# Changes to a minibinder against a PilZ domain-containing protein

Target, a PilZ domain-containing protein from Desulfobacteraceae: MELKEKTAAYTSAEFRLDSPGIFFQFKLRTMAEEPMFALVNKESKAMGSLTPGDLIPMIYHFGDKTIPAEQRITRIKSVRDGSRIGYEDYYIVALEINENLYERPIKEAQ

Starting minibinder, the first reference: QKPELKVELKDPDEIRVESTSGLSEEEANLLSEFLHIVREKMEKEGKKVTQEEFLRLFERYKKKNQ

The two are predicted to dock like this:
């Protein structure tokens, strides 16, 4: 399955903090200008970890629950005010999977 | 030994889990999977699940998957 097809099939993204044993799981949403984003409450403690430009590992779940979850390196693409789309209490946190690490084999044949 | 999980389920867009005793990787993965299932069910059925009910259901889920 190509990464584009997987991205469209993921329905949640999760990241974990080792200390003090906290994790957050977000519903993934799509809109025309942002293919993968989460609505994160502006007062959420998660916002301390969601800085534009950062790369963090996230765990993605599929809508099809028979498919195992996958860990992917994710870039925080942008953080924008959600009021523009009617979610005044939320940020729009755009996510981008860093596929360059997984699509650039090290073989000499390249 | 008293495992203590706090699960904030008020907002299906953002669910937060906190463990005071820490979770094994295996238990964390089961919780992650179960949380995803419950979140989607709450959305589809339009109902909320209390933390107490969630934890009770999670214990059943763990037994089923042992």
């Amino acid at each position: 399955m190509e990464l584009k097809e997987k991205t469209a099939a993921y329905t949640s993204a999760e990241f974990r903090l080792d200390s003090p044993g906290i994790f957050f799981q977000f519903k993934l949403r799509t809109m025309a200008e942002e293919p993968m984003f989460a609505l994160v409450n502006k007062e959420s403690k998660a916002m301390g970890s969601l800085t534009p430009g950062d790369l963090i590992p996230m765990i993605y779940h599929f809508g099809d629950k028979t498919i195992p979850a996958e860990q992917r390196i994710t870039r925080i693409k942008s953080v924008r005010d959600g009021s523009r789309i009617g979610y005044e209490d939320y940020y729009i946190v755009a996510l981008e999977i860093n596929e360059n690490l997984y699509e650039r084999p090290i073989k000499e044949a390249q | 030994q008293k495992p203590e999980l706090k699960v904030e389920l008020k907002d299906p867009d953002e669910i937060r889990v906190e463990s005071t005793s820490g979770l094994s990787e295996e238990e964390a993965n089961l919780l992650s999977e179960f949380l995803h299932i419950v979140r989607e069910k709450m959305e589809k059925e339009g109902k909320k699940v209390t933390q107490e009910e969630f934890l009770r259901l999670f214990e059943r889920y763990k037994k089923k998957n042992q």

All structures and effects on binding were computed predictions, and none was measured.

## Ile37 to Gln

In the Ile37 to Gln mutant, the predicted interaction with the target was preserved. Ile37, on the binder's first helix, had rested against target Lys65. Gln only grazed that lysine, and binder Leu35 lost its contact with target Gln25. The packing at position 37 therefore seemed to contribute little. The starting design remained the reference.

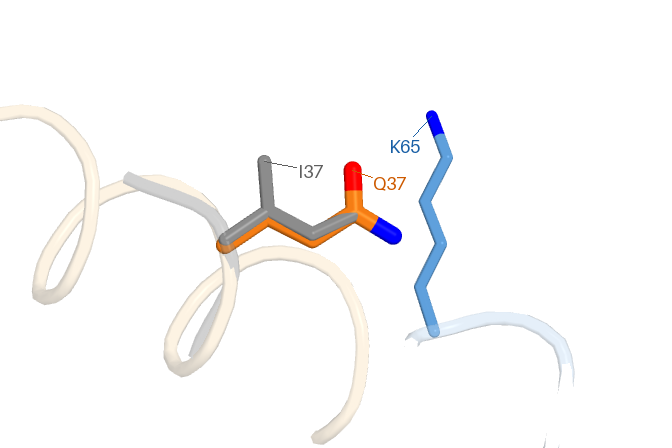
Ile37 to Gln beside target Lys65, with the old side chain in gray, the new one in orange and the target residue in blue. Here and below, any dashes link polar atoms that lie close in one sampled model; the text follows the consensus of the predictions, so the two can differ.

## Val17 to Glu

Given Val17 to Glu, the binder was expected to bind far worse. Val17, on the second strand, had made a main-chain hydrogen bond with target Phe23 and packed against it. The mutant could not be placed reliably on the target, so its contacts were unknown. A carboxylate beside an aromatic ring probably lost water without gaining a partner. The change was dropped.

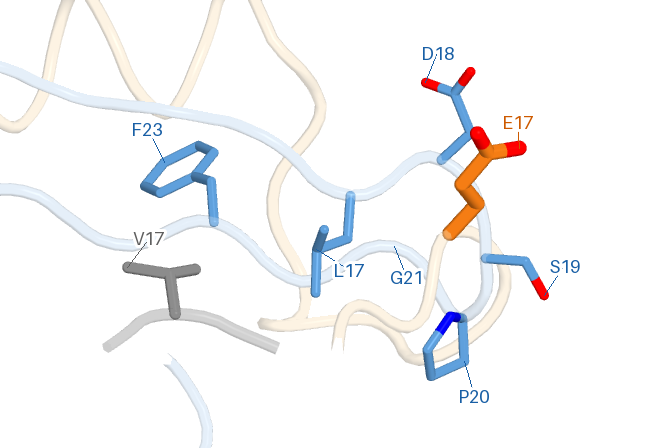
Val17 to Glu, laid onto the reference pose, with target Leu17 through Gly21 and Phe23.

## Val17 to Arg

The takeaway for Val17 to Arg was that predicted binding deteriorated sharply. Again, no trustworthy pose emerged to show what became of the Phe23 contact. Since both charges fared badly, the likely problem was putting a longer, charged side chain in place of a compact nonpolar one. The reference kept Val17.

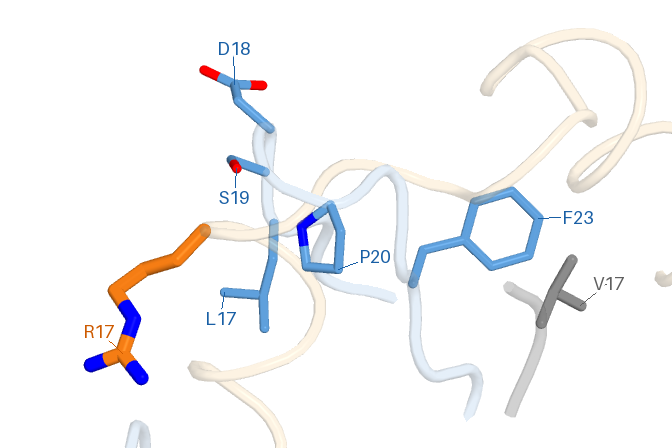
Val17 to Arg, laid onto the reference pose, with target Leu17 through Pro20 and Phe23.

## Val17 to Trp and Glu43 to Lys

The mutant combining Val17 to Trp and Glu43 to Lys was classed as strongly reducing predicted affinity. Its placement was uncertain, leaving only the old contacts as a guide. Trp may have been too bulky beside target Phe23. On the first helix, Glu43 had formed a salt bridge with target Lys27, which a lysine could instead repel. The effects could not be separated, and neither change was kept.

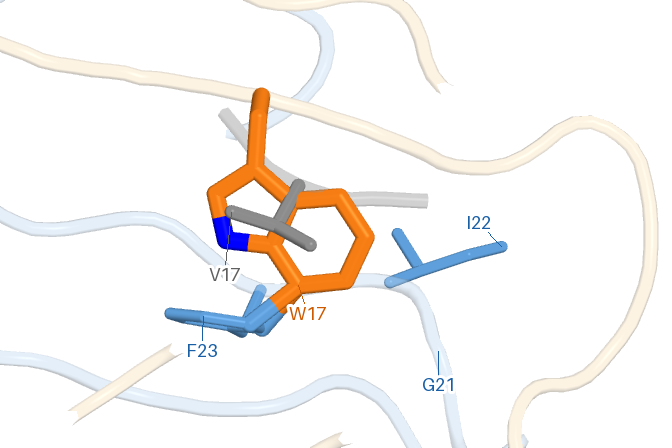
Val17 to Trp with target Gly21, Ile22 and Phe23.

## Asp13 to Gln and His36 to Phe

With Asp13 to Gln and His36 to Phe in place, the binder was predicted to bind worse. In the loop before the second strand, Gln13 kept the main-chain bond to target Lys27 but replaced the salt bridge to target Arg29 with a hydrogen bond. On the first helix, Phe36 still lay against target His61 but lacked histidine's hydrogen bonds to target Thr11, Ser12 and the Phe62 backbone. Either polar loss could have been responsible, and both changes were discarded.

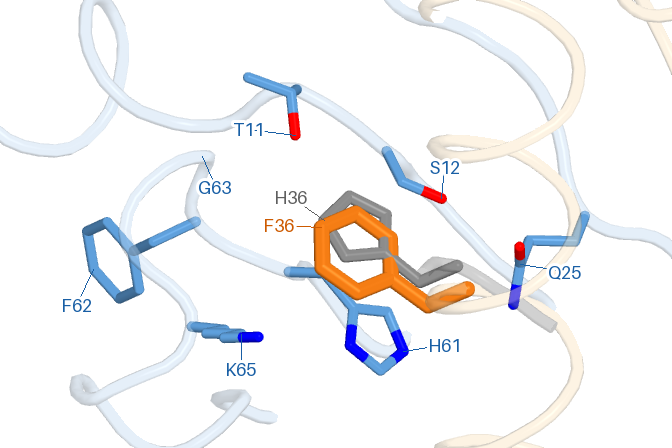
His36 to Phe with target Thr11, Ser12, Gln25, His61 and Phe62.

## Asn29 to Glu and His36 to Gln

The computed effect on affinity of Asn29 to Glu with His36 to Gln was detrimental. Asn29, on the first helix, had hydrogen-bonded to target Arg16, whereas Glu hardly reached it despite the complementary charge. Gln36 bonded to target Thr11, His61 and the Phe62 backbone, but no longer to Ser12. Binder Val17 also lost its packing against target Phe23. The cost could not be assigned to one change, and the reference stood.

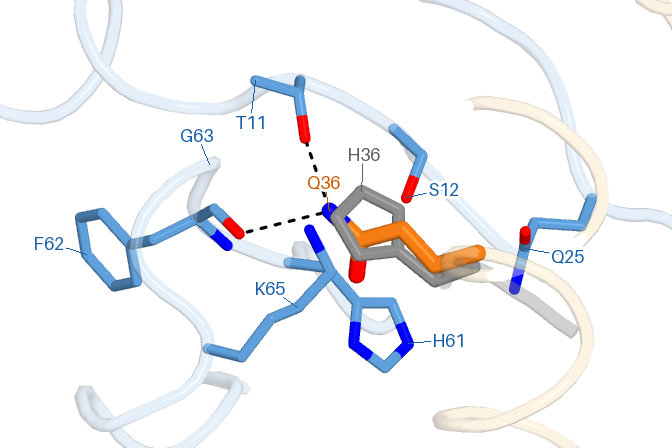
His36 to Gln with target Thr11, Ser12, Gln25, His61 and Phe62.

## Arg16 to Ala

In the Arg16 to Ala mutant, the modelled interaction was essentially maintained. Binder Arg16, on the second strand, had packed against target Phe24 close to the like charge of target Lys45. Ala still touched Phe24, and binder Glu18 gained a salt bridge to Lys45. Better electrostatics may have offset the smaller side chain, or neither mattered much. The reference kept Arg16.

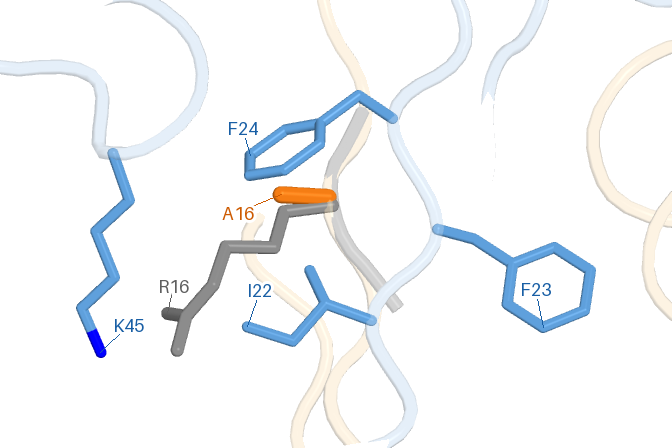
Binder Arg16 to Ala with target Ile22, Phe23, Phe24 and Lys45.

## His36 to Asn

Given His36 to Asn, the binder was expected to bind about as well as before. Asn gave up the bonds to target Thr11, Gln25 and Phe62, but kept the one to Ser12 and both packed against and bonded to His61. A smaller polar residue apparently sufficed. Phe and Gln had each lacked the Ser12 bond, which hinted at its value, although both had come with another change. His36 stayed in the reference.

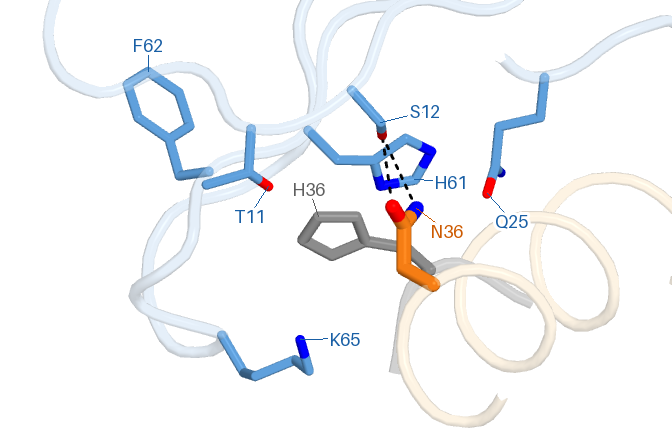
His36 to Asn with target Thr11, Ser12, Gln25, His61 and Phe62.

## Leu35 to Arg

For Leu35 to Arg, the upshot was a steep fall in predicted binding. Leu35, on the first helix, had leaned on target Gln25. Arg kept that contact, reached target Phe23 and formed a salt bridge with target Glu14. Elsewhere, contacts with target Leu39 and Asn41 were lost. The contacts alone did not explain the fall, but partly burying a charge may have cost more than the salt bridge returned. The change was rejected.

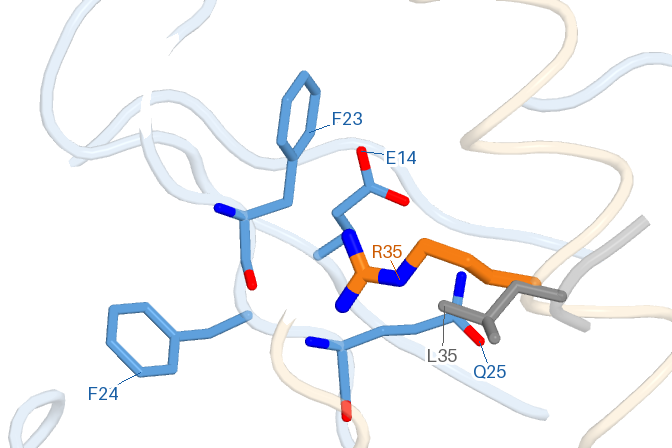
Leu35 to Arg with target Glu14, Phe23, Phe24 and Gln25.

## Leu9 to Thr and Leu35 to Lys

The mutant carrying Leu9 to Thr and Leu35 to Lys was predicted to be strongly affinity-reducing. Loop position 9 had no lasting target contact before or after. Lys35, like Arg, packed against target Gln25 and paired with target Glu14. The resemblance suggested that positive charge suited position 35 poorly, though an effect of Thr9 on the binder's fold remained possible. Neither change was carried forward.

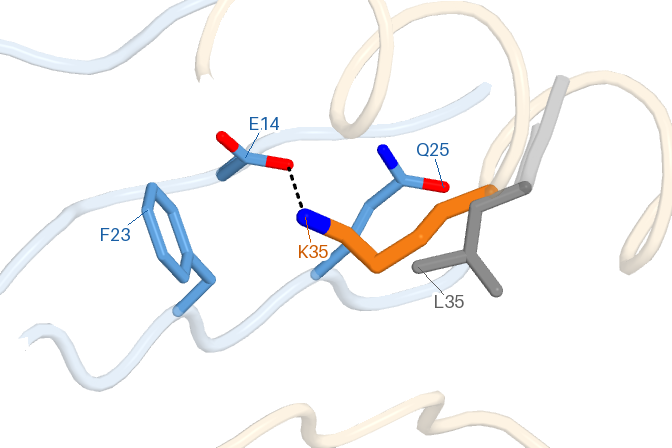
Leu35 to Lys with target Glu14, Phe23 and Gln25.

## Val17 to Tyr and Arg39 to Gln

With Val17 to Tyr and Arg39 to Gln in place, modelled binding was far worse. Arg39, on the first helix, had lain against target Lys27, but the mutant gave no dependable pose for comparison. That matched every other replacement of Val17 and suggested little room beside target Phe23, although Gln39 could have contributed. The reference was unchanged.

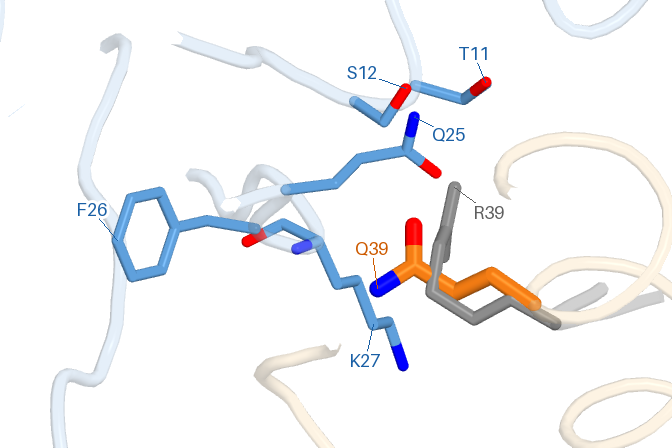
Arg39 to Gln with target Thr11, Ser12, Gln25, Phe26 and Lys27.

## Leu35 to Met

The predicted effect of Leu35 to Met on affinity was highly beneficial. Where Leu had packed only against target Gln25, Met also reached Phe23. Its flexible, sulfur-containing side chain plausibly suited the aromatic ring without bringing the charge of Arg or Lys. Binder Leu23 and Ala28 also met target Phe23 as Val17 lost its packing there, but that shift had occurred in poorer mutants too. This mutant became the reference.

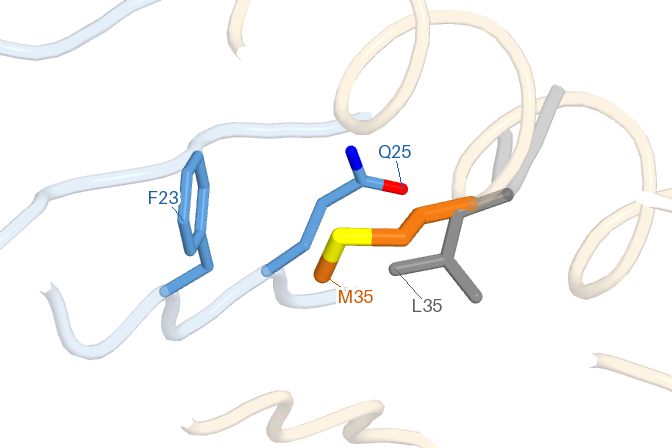
Leu35 to Met with target Phe23 and Gln25.

## Ser32 to Asn and Met35 to Val

In the mutant with Ser32 to Asn and Met35 to Val, the computed interaction was greatly weakened relative to the new reference. Val35 touched target Gln25 but fell short of Phe23. One helical turn away, Asn32 kept serine's hydrogen bonds to target Glu14 and Gln25 but lost the one to target Arg16. The result fitted a need for reach at position 35, without isolating it. Ser32 and Met35 were retained.

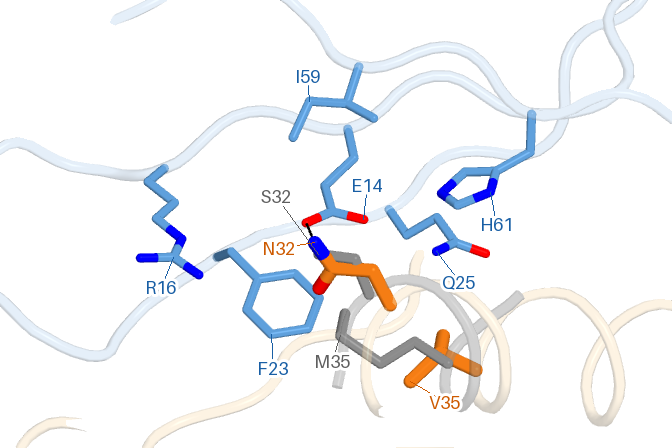
Ser32 to Asn and Met35 to Val with target Glu14, Arg16, Phe23, Gln25, Ile59 and His61.

## Thr20 to Tyr

Given Thr20 to Tyr, the binder was expected to bind much the same. In the loop after the second strand, neither Thr nor Tyr made a persistent target contact, so the added ring apparently found nothing to hold. The reference kept Thr20.

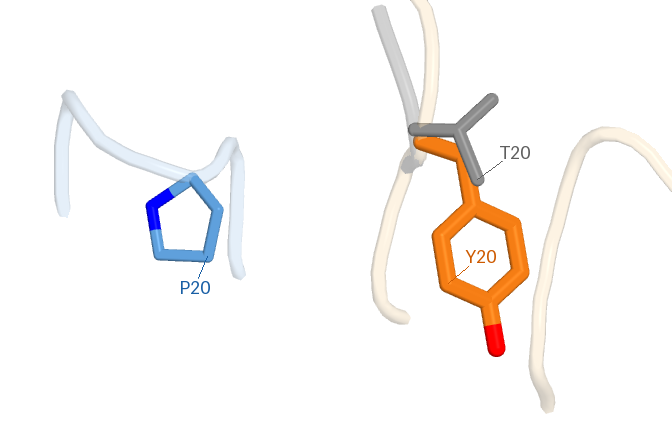
Thr20 to Tyr with target Pro20.

## Ala28 to Gln and Glu40 to Gln

The takeaway for Ala28 to Gln with Glu40 to Gln was that predicted binding improved. Both lay on the first helix. Gln28 packed against target Phe23 as Ala had, while Gln40 gave up the hydrogen bond to target Thr11 and the salt bridge to target Lys65. Elsewhere, binder Glu18 paired with target Lys45, and binder Thr20 bonded to the backbone of target Gly21. Those indirect gains may have outweighed the losses, but neither change could be credited alone. Both joined Met35 in the reference.

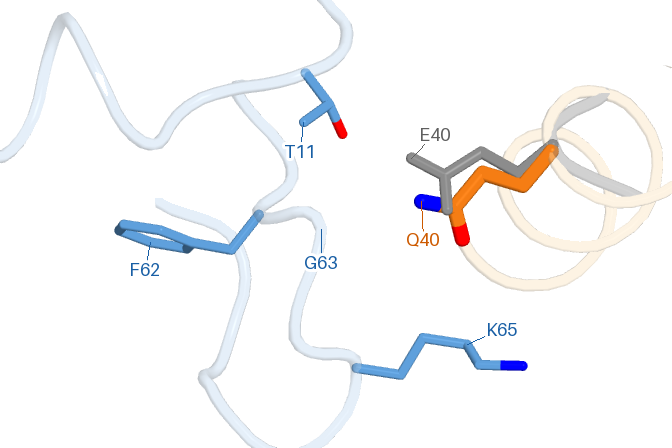
Glu40 to Gln with target Thr11, Phe62, Gly63 and Lys65.

## Ile15 to Trp and Ile37 to Val

The mutant with Ile15 to Trp and Ile37 to Val was classed as lowering predicted affinity. Trp15, on the second strand, kept the main-chain bond to target Gln25, and Val37 still touched target Lys65, so the local contacts offered no explanation. Binder Asp13 lost its packing against target Lys27, and binder Thr20 its main-chain pairing with target Gly21, perhaps because the bulky Trp shifted the strand. Neither change was kept.

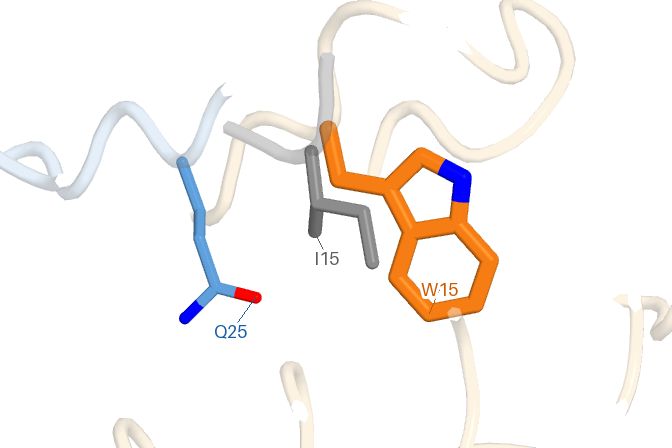
Ile15 to Trp with target Gln25.

## The final design and what the target favored

The best design carried Ala28 to Gln, Leu35 to Met and Glu40 to Gln, and was predicted to bind far better than the start, with a confidently modelled interface.

Final sequence: QKPELKVELKDPDEIRVESTSGLSEEEQNLLSEFMHIVRQKMEKEGKKVTQEEFLRLFERYKKKNQ

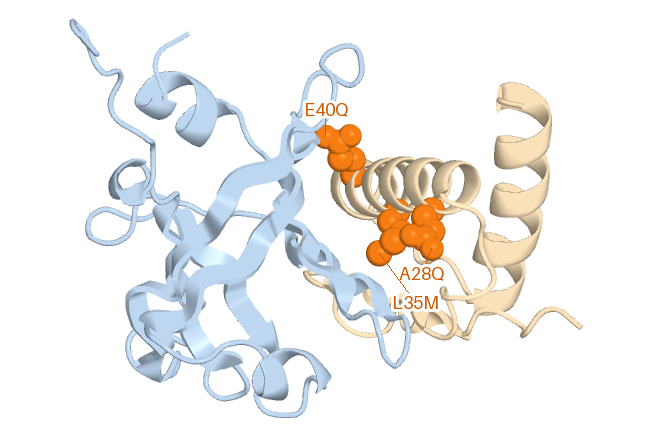
The whole final complex, with the target in pale blue, the binder in pale orange and the side chains that differ from the start as orange spheres.

The predictions favored a binder that paired its backbone, from position 13 to 20, with target Lys27, Gln25, Phe23 and Gly21, and laid a helix alongside. The clearest preference was at binder position 35, where flexible, uncharged Met reached both target Phe23 and Gln25. Position 17 favored compact, nonpolar Val, and position 36 accepted His or Asn, each able to bond to target Ser12. Asp13, Ile15, Asn29, Ser32, Arg39 and Glu43 seemed worth keeping, and Gln28 and Gln40 worth adding together, though that evidence came only from paired changes. Binder positions 16, 20 and 37 tolerated the single changes tried.

The predictions argued against charged side chains at position 17, and probably bulky aromatic ones. At position 35 they disfavored Arg, and probably Lys and short Val. A new salt bridge to target Glu14 was not enough to make a positive charge there worthwhile.